A nanobody against a TRM5/TYW2-type methyltransferase

A surface that mixes hydrocarbon, charge and exposed backbone poses a problem of compensation: covering its nonpolar groups is favorable, but each polar group stripped of water needs a new partner. The site considered here, on a SAM-dependent methyltransferase TRM5/TYW2-type domain-containing protein, presents all three. Every structure and binding effect described below is predicted by computation, not measured.

Target sequence: MYKKMNNQKKTKSYKDSIKIPQNLKKELPTSFDVIGDVLLIKLKDDMINYKKEIAQALLKNHKNVKTVCLIHPVSGELRIRKIEIIGGEKVTETIHKEYGLKFLVDVKKAYFSTRLANERKKITELVKNNEIVVDMFTGVAPFPIMIAKYAKPKIIYAFDKNKNAIKYAKENIKINNVLDKIELICTDALNIPQYLKERNMKVDRVIMNLPFSILKF

Starting nanobody: QVQLVESGGGLVQAGGSLRLSCAASGLTISYYFMGWFRQAPGKEREFVAAIAIDGITGYADSVKGRFTISRDNSKNTQYLQMNSLKPEDTAVYYCAAFPLVVHLAGSSPGYWGQGTQVTVSS

Backbone model:
């Protein structure tokens, strides 16, 4: 009979190691995003003065994290946030693993959300064999890559106007061995209807992870 | 059957506050791009605020700093907190839900509520 391992102390310790007034400890973030080895947090205004101490505690408590970033409240932009390095290494490029896939991304240069992992899986399960799929705002191509890897589409057309995102998407297609199933197009989403018309495309499915900038107009 | 039901509208003095709610049934709001739109008499419907599937929020320039969108997934409800209201905010406010994926063979791209009237008196 082996002894049961209990690691509960590690999940609670970052708040215990910060030297701040006890009444402020309740304002510490209880959740944050980890993309690869980059940790992203939001802080309330009254906690900004402690950002360096918070970052050091997070680094100590999360050994797999190399960089801690603060997300600033930036109005108007849905998908690319203003990010400040507040601790650790000065590198925001990382590789994130999801469902056996690897995604290279620089969180300062391109959109990627770990919170969409379940949605990527669900949509992949909906794609029938030989579908033509369009991803209108592909970013670093997480939806096309998961579909290409685990479903059997005919082809996926993946669009984004961000040149940095398309560069990472090309690398990610190679990293995940899905080279012949995805066509990447760097253009404004407004050009997609004309692009498809010129190619006489009969699209079966469209992924619309909308940026807020489209909705303002 | 999908249903979006707005509440919390009404008459308020300029500078006042209102909180709109949108209760959803027949869909799970965390799987949808959820938004608020408004339409004043004689004007086109315009975007007000949205919360993306991953929880990131966005606002029209005319309401930034005054309005806050939020959601409570456990109640399947989104909210619009409207502060520092102006007569220009007078409109019917609509809750909307947009799916991440559209199958082009015949699906409608979104769901809309019936709207709730907000009237801001000077």
């Amino acid at each position: 009979m082996y002894k049961k391992m209990n690691n509960q102390k590690k999940t609670k310790s970052y708040k215990d190691s910060i030297k701040i007034p006890q009444n402020l400890k309740k304002e510490l973030p209880t959740s944050f995003d980890v993309i690869g080895d980059v940790l992203l947090i939001k802080l309330k205004d009254d906690m900004i003065n402690y950002k360096k101490e918070i970052a050091q505690a997070l680094l100590k408590n999360h050994k797999n994290v190399k960089t801690v970033c603060l997300i600033h409240p930036v109005s108007g932009e849905l998908r690319i946030r203003k990010i400040e390095i507040i601790g650790g290494e000065k590198v925001t490029e990382t590789i994130h693993k999801e469902y056996g896939l690897k995604f290279l991304v620089d969180v300062k240069k391109a959109y990627f959300s770990t919170r969409l992992a379940n949605e990527r899986k669900k949509i992949t399960e909906l794609v029938k064999n030989n579908e033509i799929v369009v991803d209108m705002f592909t970013g670093v191509a997480p939806f096309p890559i998961m579909i290409a890897k685990y479903a059997k589409p005919k082809i996926i057309y993946a669009f984004d106007k961000n040149k940095n995102a398309i560069k990472y998407a090309k690398e990610n297609i190679k990293i995940n061995n899905v080279l012949d199933k995805i066509e990447l197009i760097c253009t404004d989403a407004l050009n997609i209807p004309q692009y498809l018309k010129e190619r006489n495309m009969k699209v079966d499915r469209v992924i619309m992870n909308l940026p807020f900038s489209i909705l303002k107009f | 059957q999908v249903q979006l039901v707005e509440s919390g509208g009404g008459l308020v003095q300029a500078g006042g506050s209102l909180r709109l709610s949108c209760a959803a049934s027949g869909l799970t709001i965390s799987y949808y791009f959820m938004g608020w739109f408004r339409q004043a008499p004689g004007k086109e419907r315009e975007f007000v605020a949205a919360i993306a599937i991953d929880g990131i929020t966005g606002y029209a320039d005319s309401v930034k700093g005054r309005f806050t969108i939020s959601r409570d997934n456990s109640k399947n409800t989104q909210y619009l907190q409207m502060n520092s209201l102006k007569p220009e905010d007078t409109a019917v406010y609509y809750c909307a839900a947009f799916p991440l994926v559209v199958h082009l063979a015949g699906s409608s791209p979104g769901y809309w509520g019936q709207g709730t009237q907000v009237t801001v008196s000077s």

Residues are numbered sequentially along each chain, not by an antibody scheme. At the outset, the binder's CDR3 loop pairs with the target backbone, with L100, V102 and L104 hydrogen bonding to target M208, V206 and D204, respectively. Binder F33, F47 and A50 cover a patch formed by target L210, F212 and L215, while CDR2 lies against the target stretch from Y111 to E119. Each step alters the best design so far, called the parent sequence.

The first step is D54→N in CDR2, where the aspartate hydrogen bonds to target Y111 and S113 and rests against R115 and L116. Introduced into this binder, the edit is a predicted setback for binding and is dropped. The variant cannot be placed reliably on the target. Since asparagine keeps the shape of aspartate but lacks its charge, a plausible inference is that this arginine-bordered site prefers an anion.

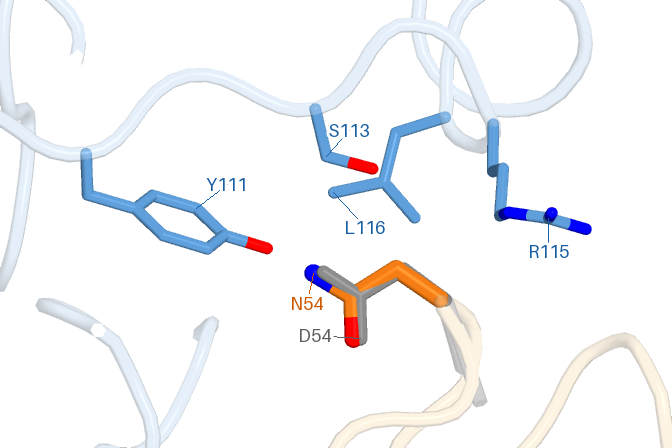
D54→N overlaid on the parent pose near target Y111, S113, R115 and L116, with the old side chain gray, the new one orange and target residues blue. Only one of the repeated predictions is pictured each time, with dashes for its possible hydrogen bonds; the description keeps to bonds found in a majority of the models.

D54→W puts an indole in place of the same partner of target Y111 and S113. Swapped into the parent sequence, it impairs modelled binding, and aspartate stays. No dependable pose emerges, but a rigid, neutral ring system seems a poor substitute for a carboxylate that accepts hydrogen bonds from hydroxyl groups.

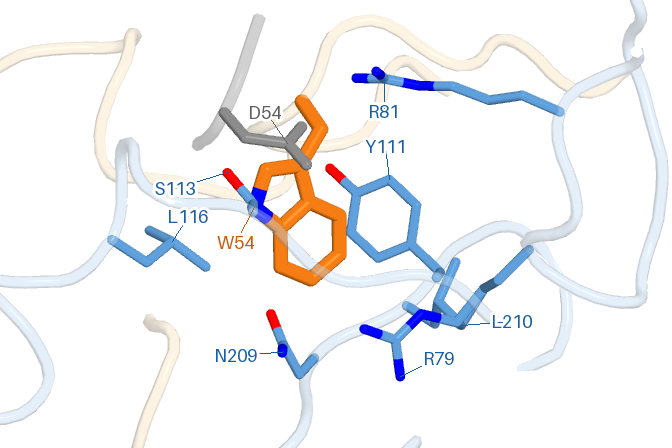
D54→W with target R79, Y111, S113 and L116.

F33→I, in CDR1, exchanges the ring lying against target L210, F212 and L215 for a smaller, branched hydrocarbon. On balance, predicted binding is about the same, and the parent sequence stands. The contacts of isoleucine are uncertain, although the result suggests that nonpolar character matters more here than aromaticity.

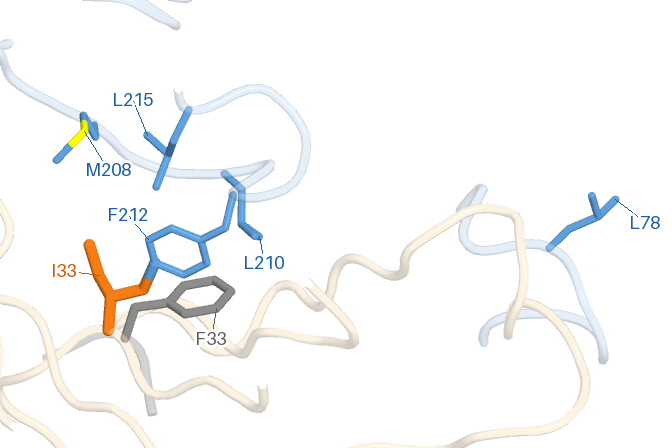
F33→I with target L210, F212 and L215.

I56→L moves the branch point of a CDR2 side chain that leans on target R81. The computed verdict is no real difference, so isoleucine remains. Leucine lies against target F212 instead, perhaps trading one modest contact for another of similar worth.

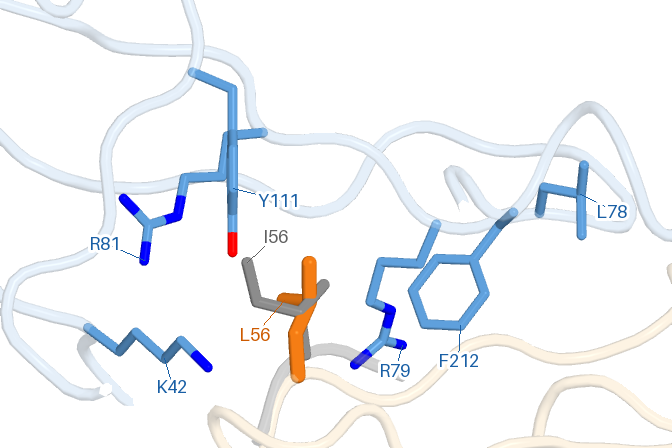
I56→L with target R81, Y111 and F212.

D54→Y offers a phenol to target Y111 and S113, the hydrogen-bond partners of the aspartate. In this binder, the edit is expected to set binding back, and it is discarded. The variant's position is unresolved. Tyrosine can form hydrogen bonds, but its hydroxyl is uncharged and held far from the backbone, so it probably cannot reproduce those of the acid.

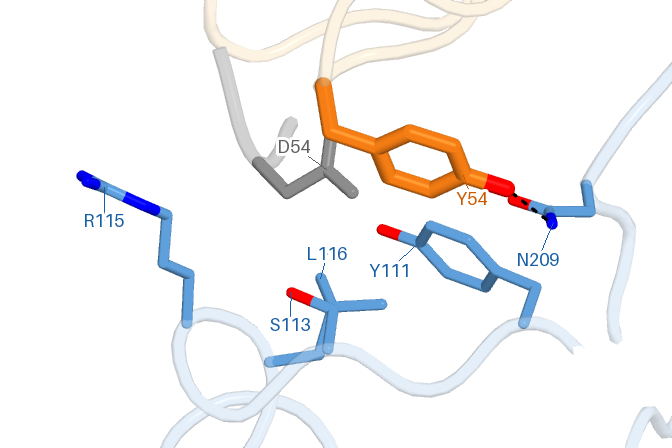
D54→Y with target Y111, S113, R115 and L116.

The next step combines G58→I in CDR2 with H103→F in CDR3. The glycine only grazes target F212, and the histidine rests on target R205. Placed in the parent sequence, the pair weakens predicted binding and is not kept. Without a trustworthy pose, the cause is open: isoleucine may crowd a spot suited to glycine, or phenylalanine may suit the polar surroundings less well than histidine.

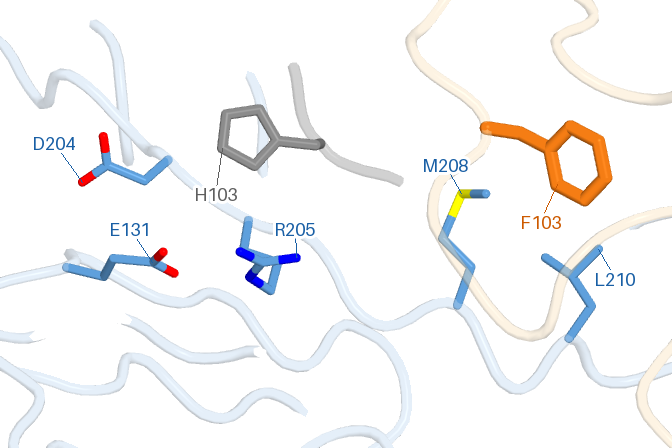
H103→F overlaid on the parent pose near target E131, D204 and R205.

P99→M, V102→P and H103→E arrive together in CDR3. Binder P99 brushes target M208, V102 touches that methionine while pairing with the backbone of target V206, and H103 meets target R205. The net result is poorer computed binding, and all three are dropped. The new contacts cannot be assigned. Proline has no amide hydrogen and could disrupt the backbone pairing, although this step does not separate its effect from the others.

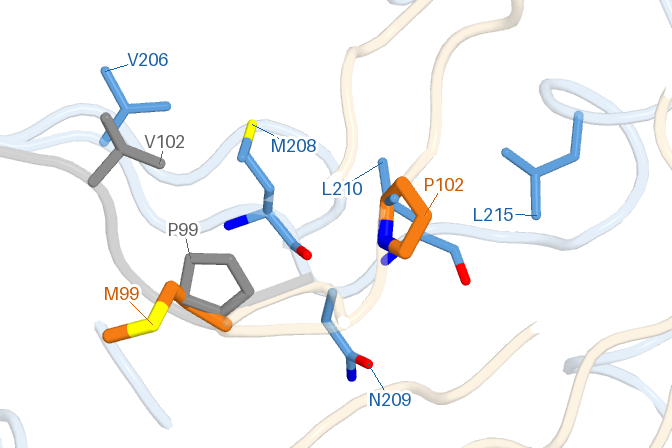
V102→P and P99→M overlaid on the parent pose near target V206, M208 and L210.

D54→M and I56→Y alter both the acid bonded to target Y111 and S113 and the isoleucine beside target R81. The prediction comes out worse, leaving the parent sequence in place. No clear binding geometry is found. Loss of the carboxylate would fit the earlier steps, but the added tyrosine may also contribute.

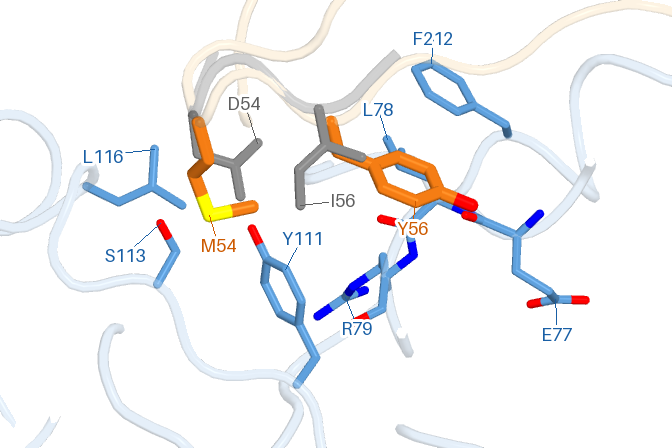
D54→M and I56→Y overlaid on the parent pose near target R79, Y111, S113 and F212.

D54→S shortens the side chain facing target Y111 and S113, while L104→Y enlarges a CDR3 residue that sits on target V203 and V206 and pairs with the backbone of D204. Introduced together, they are a setback for modelled binding, and neither is retained. The pose is again uncertain. The missing charge could account for the result, so little can be concluded about tyrosine at binder position 104.

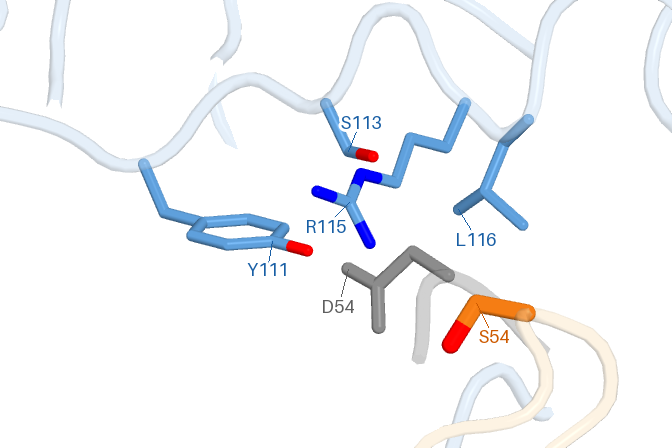
D54→S with target Y111, S113, R115 and L116.

D54→E adds a methylene to the acid lying among target Y111, S113, R115 and L116. Swapped in, it boosts predicted binding, and the variant becomes the parent sequence. Glutamate keeps the hydrogen bond to Y111, touches S113 and L116, and forms a salt bridge with target R79; binder I56 also gains contact with Y111. The longer reach of the charge probably outweighs the lost hydrogen bond to S113.

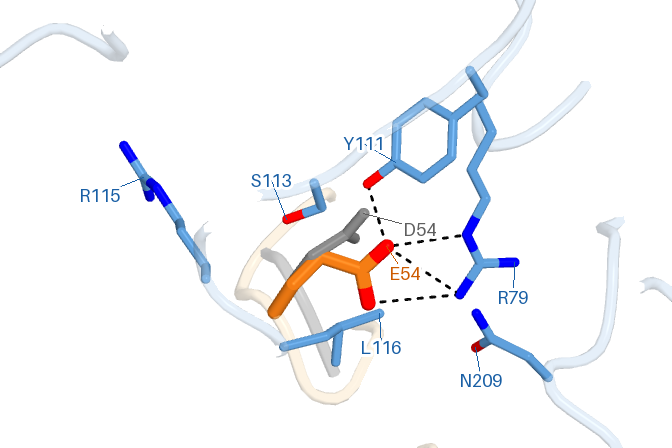
D54→E with target R79, Y111, S113 and L116.

F33→Y adds a hydroxyl to a ring that now lies among target L78, L210 and L215. The upshot is poorer predicted binding, so phenylalanine stays. Tyrosine hydrogen bonds to target R79, N209 and the backbone of L210, but gives up L78 and L215. The new bonds may fail to repay the lost nonpolar contact and the cost of removing water from the polar groups.

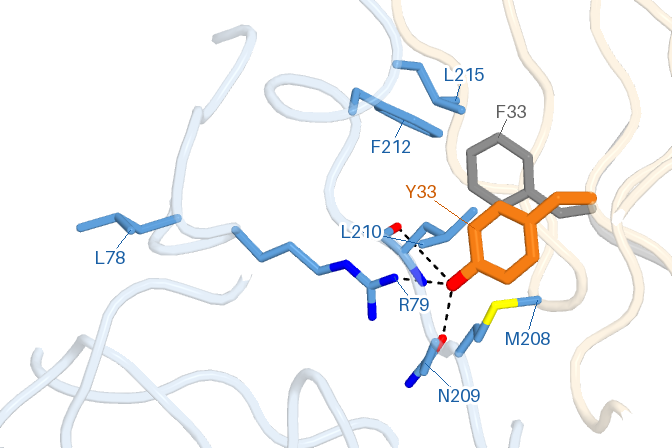
F33→Y with target L78, R79, N209, L210 and L215.

L104→M places an unbranched chain where leucine meets target V203 and V206. The edit is judged better for computed binding and is carried forward. Methionine preserves those contacts and the backbone hydrogen bond to target D204, and now also nestles against that residue. Its flexibility presumably allows a closer fit at the end of the paired segment.

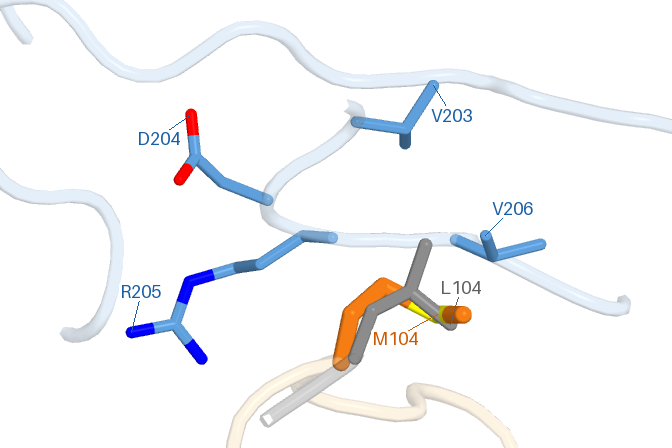
L104→M with target V203, D204, R205 and V206.

Y31→S in CDR1 and I53→V in CDR2 both trim side chains. The tyrosine, hydrogen bonded to target K122 in the starting design, now scarcely reaches it, while the isoleucine lies on target L116 and E119. In this binder, the pair is a predicted improvement, and both edits join the parent sequence. Valine keeps the same partners, and serine just skims E119. Shedding bulk that does little may help, but the contacts neither explain the gain nor show which edit supplies it.

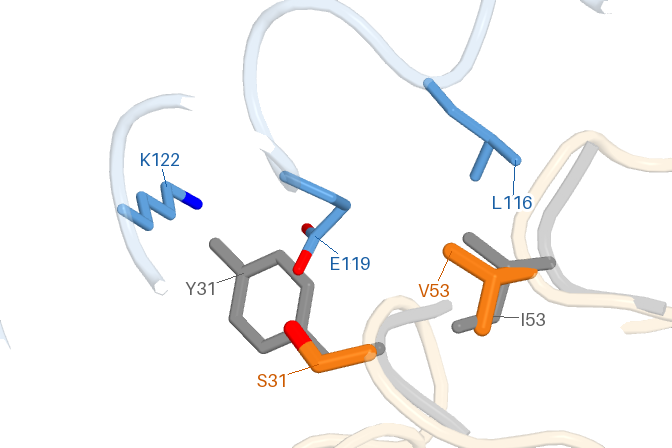
I53→V and Y31→S with target L116, E119 and K122.

H103→D puts an acid where histidine rests against target R205. Made in the parent sequence, the change leaves modelled binding essentially unaltered and is not adopted. Aspartate does form a salt bridge with R205, but the attraction may be offset by the cost of partly dehydrating the charges.

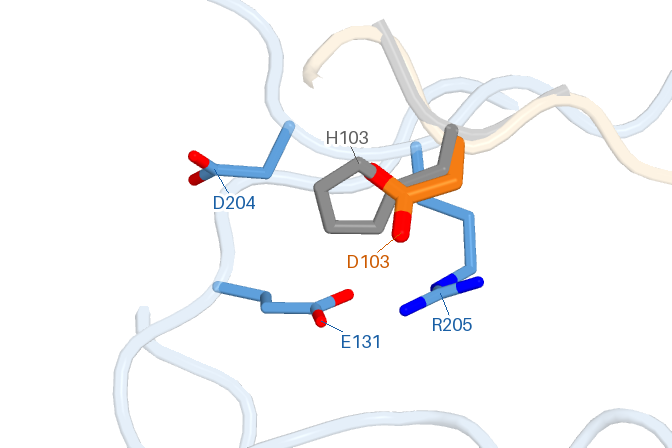
H103→D with target E131, D204 and R205.

E54→D comes with V101→S and S107→G in CDR3. The glutamate bridges to target R79, hydrogen bonds to Y111 and touches L116; the valine lies on target I123 and R205; binder S107 has no persistent partner. Taken together, the edits improve predicted binding and are kept. Aspartate loses the salt bridge but holds Y111 and L116, touches target S113 and makes a backbone-mediated hydrogen bond with target R115. Binder S101 stays against I123 and hydrogen bonds to R205, while G107 remains free of the target. Elsewhere, binder F33 and I56 leave target L78, and I56 gains target F212 as binder F47 loses it. Because glutamate outperforms aspartate in the earlier single edit, the gain may come from the new bond to R205 or from greater loop freedom at glycine, but no edit is isolated.

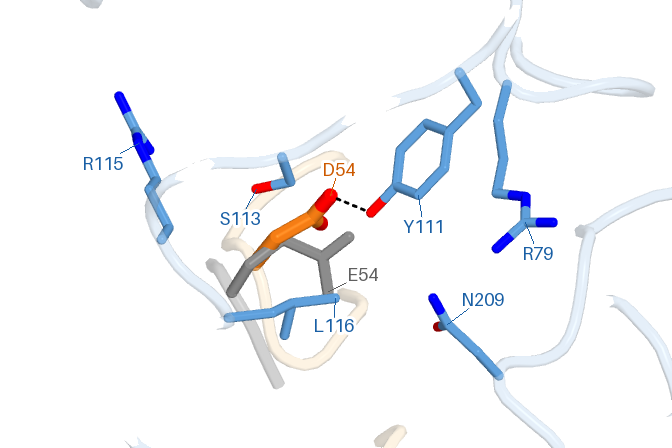
E54→D with target R79, Y111, S113, R115 and L116.

This variant is the best overall, with a confidently modelled interface and far better predicted binding than the start. It carries Y31→S, I53→V, V101→S, L104→M and S107→G, with aspartate restored at position 54.

Final sequence: QVQLVESGGGLVQAGGSLRLSCAASGLTISSYFMGWFRQAPGKEREFVAAIAVDGITGYADSVKGRFTISRDNSKNTQYLQMNSLKPEDTAVYYCAAFPLSVHMAGGSPGYWGQGTQVTVSS

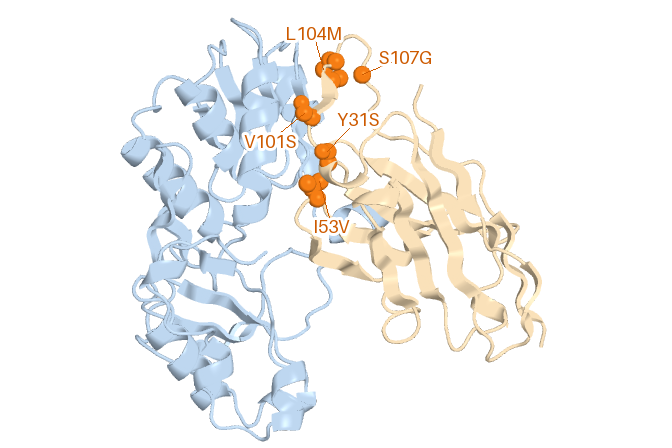
The final complex, with the target pale blue, the binder pale orange and side chains that differ from the start shown as orange spheres.

Against this target, the predictions favor an acid, aspartate or glutamate, at binder position 54, facing target Y111 and nearby arginines. They favor a CDR3 whose backbone pairs with the target through positions 100, 102 and 104, with nonpolar side chains at each and methionine preferred to leucine at 104. The target patch of L210, F212 and L215 calls for a nonpolar residue at binder position 33, supported in the final model by F37, F47, A50, I56 and F98. Serine at binder positions 31 and 101, valine at 53 and glycine at 107 are favored in combination, though none is tested alone.

The predictions argue against neutral residues at 54, tyrosine at 33 and, less certainly, proline within the paired segment. They also caution against judging an edit by its new polar contacts, since an added hydrogen bond or salt bridge can leave expected binding unchanged or even weaker.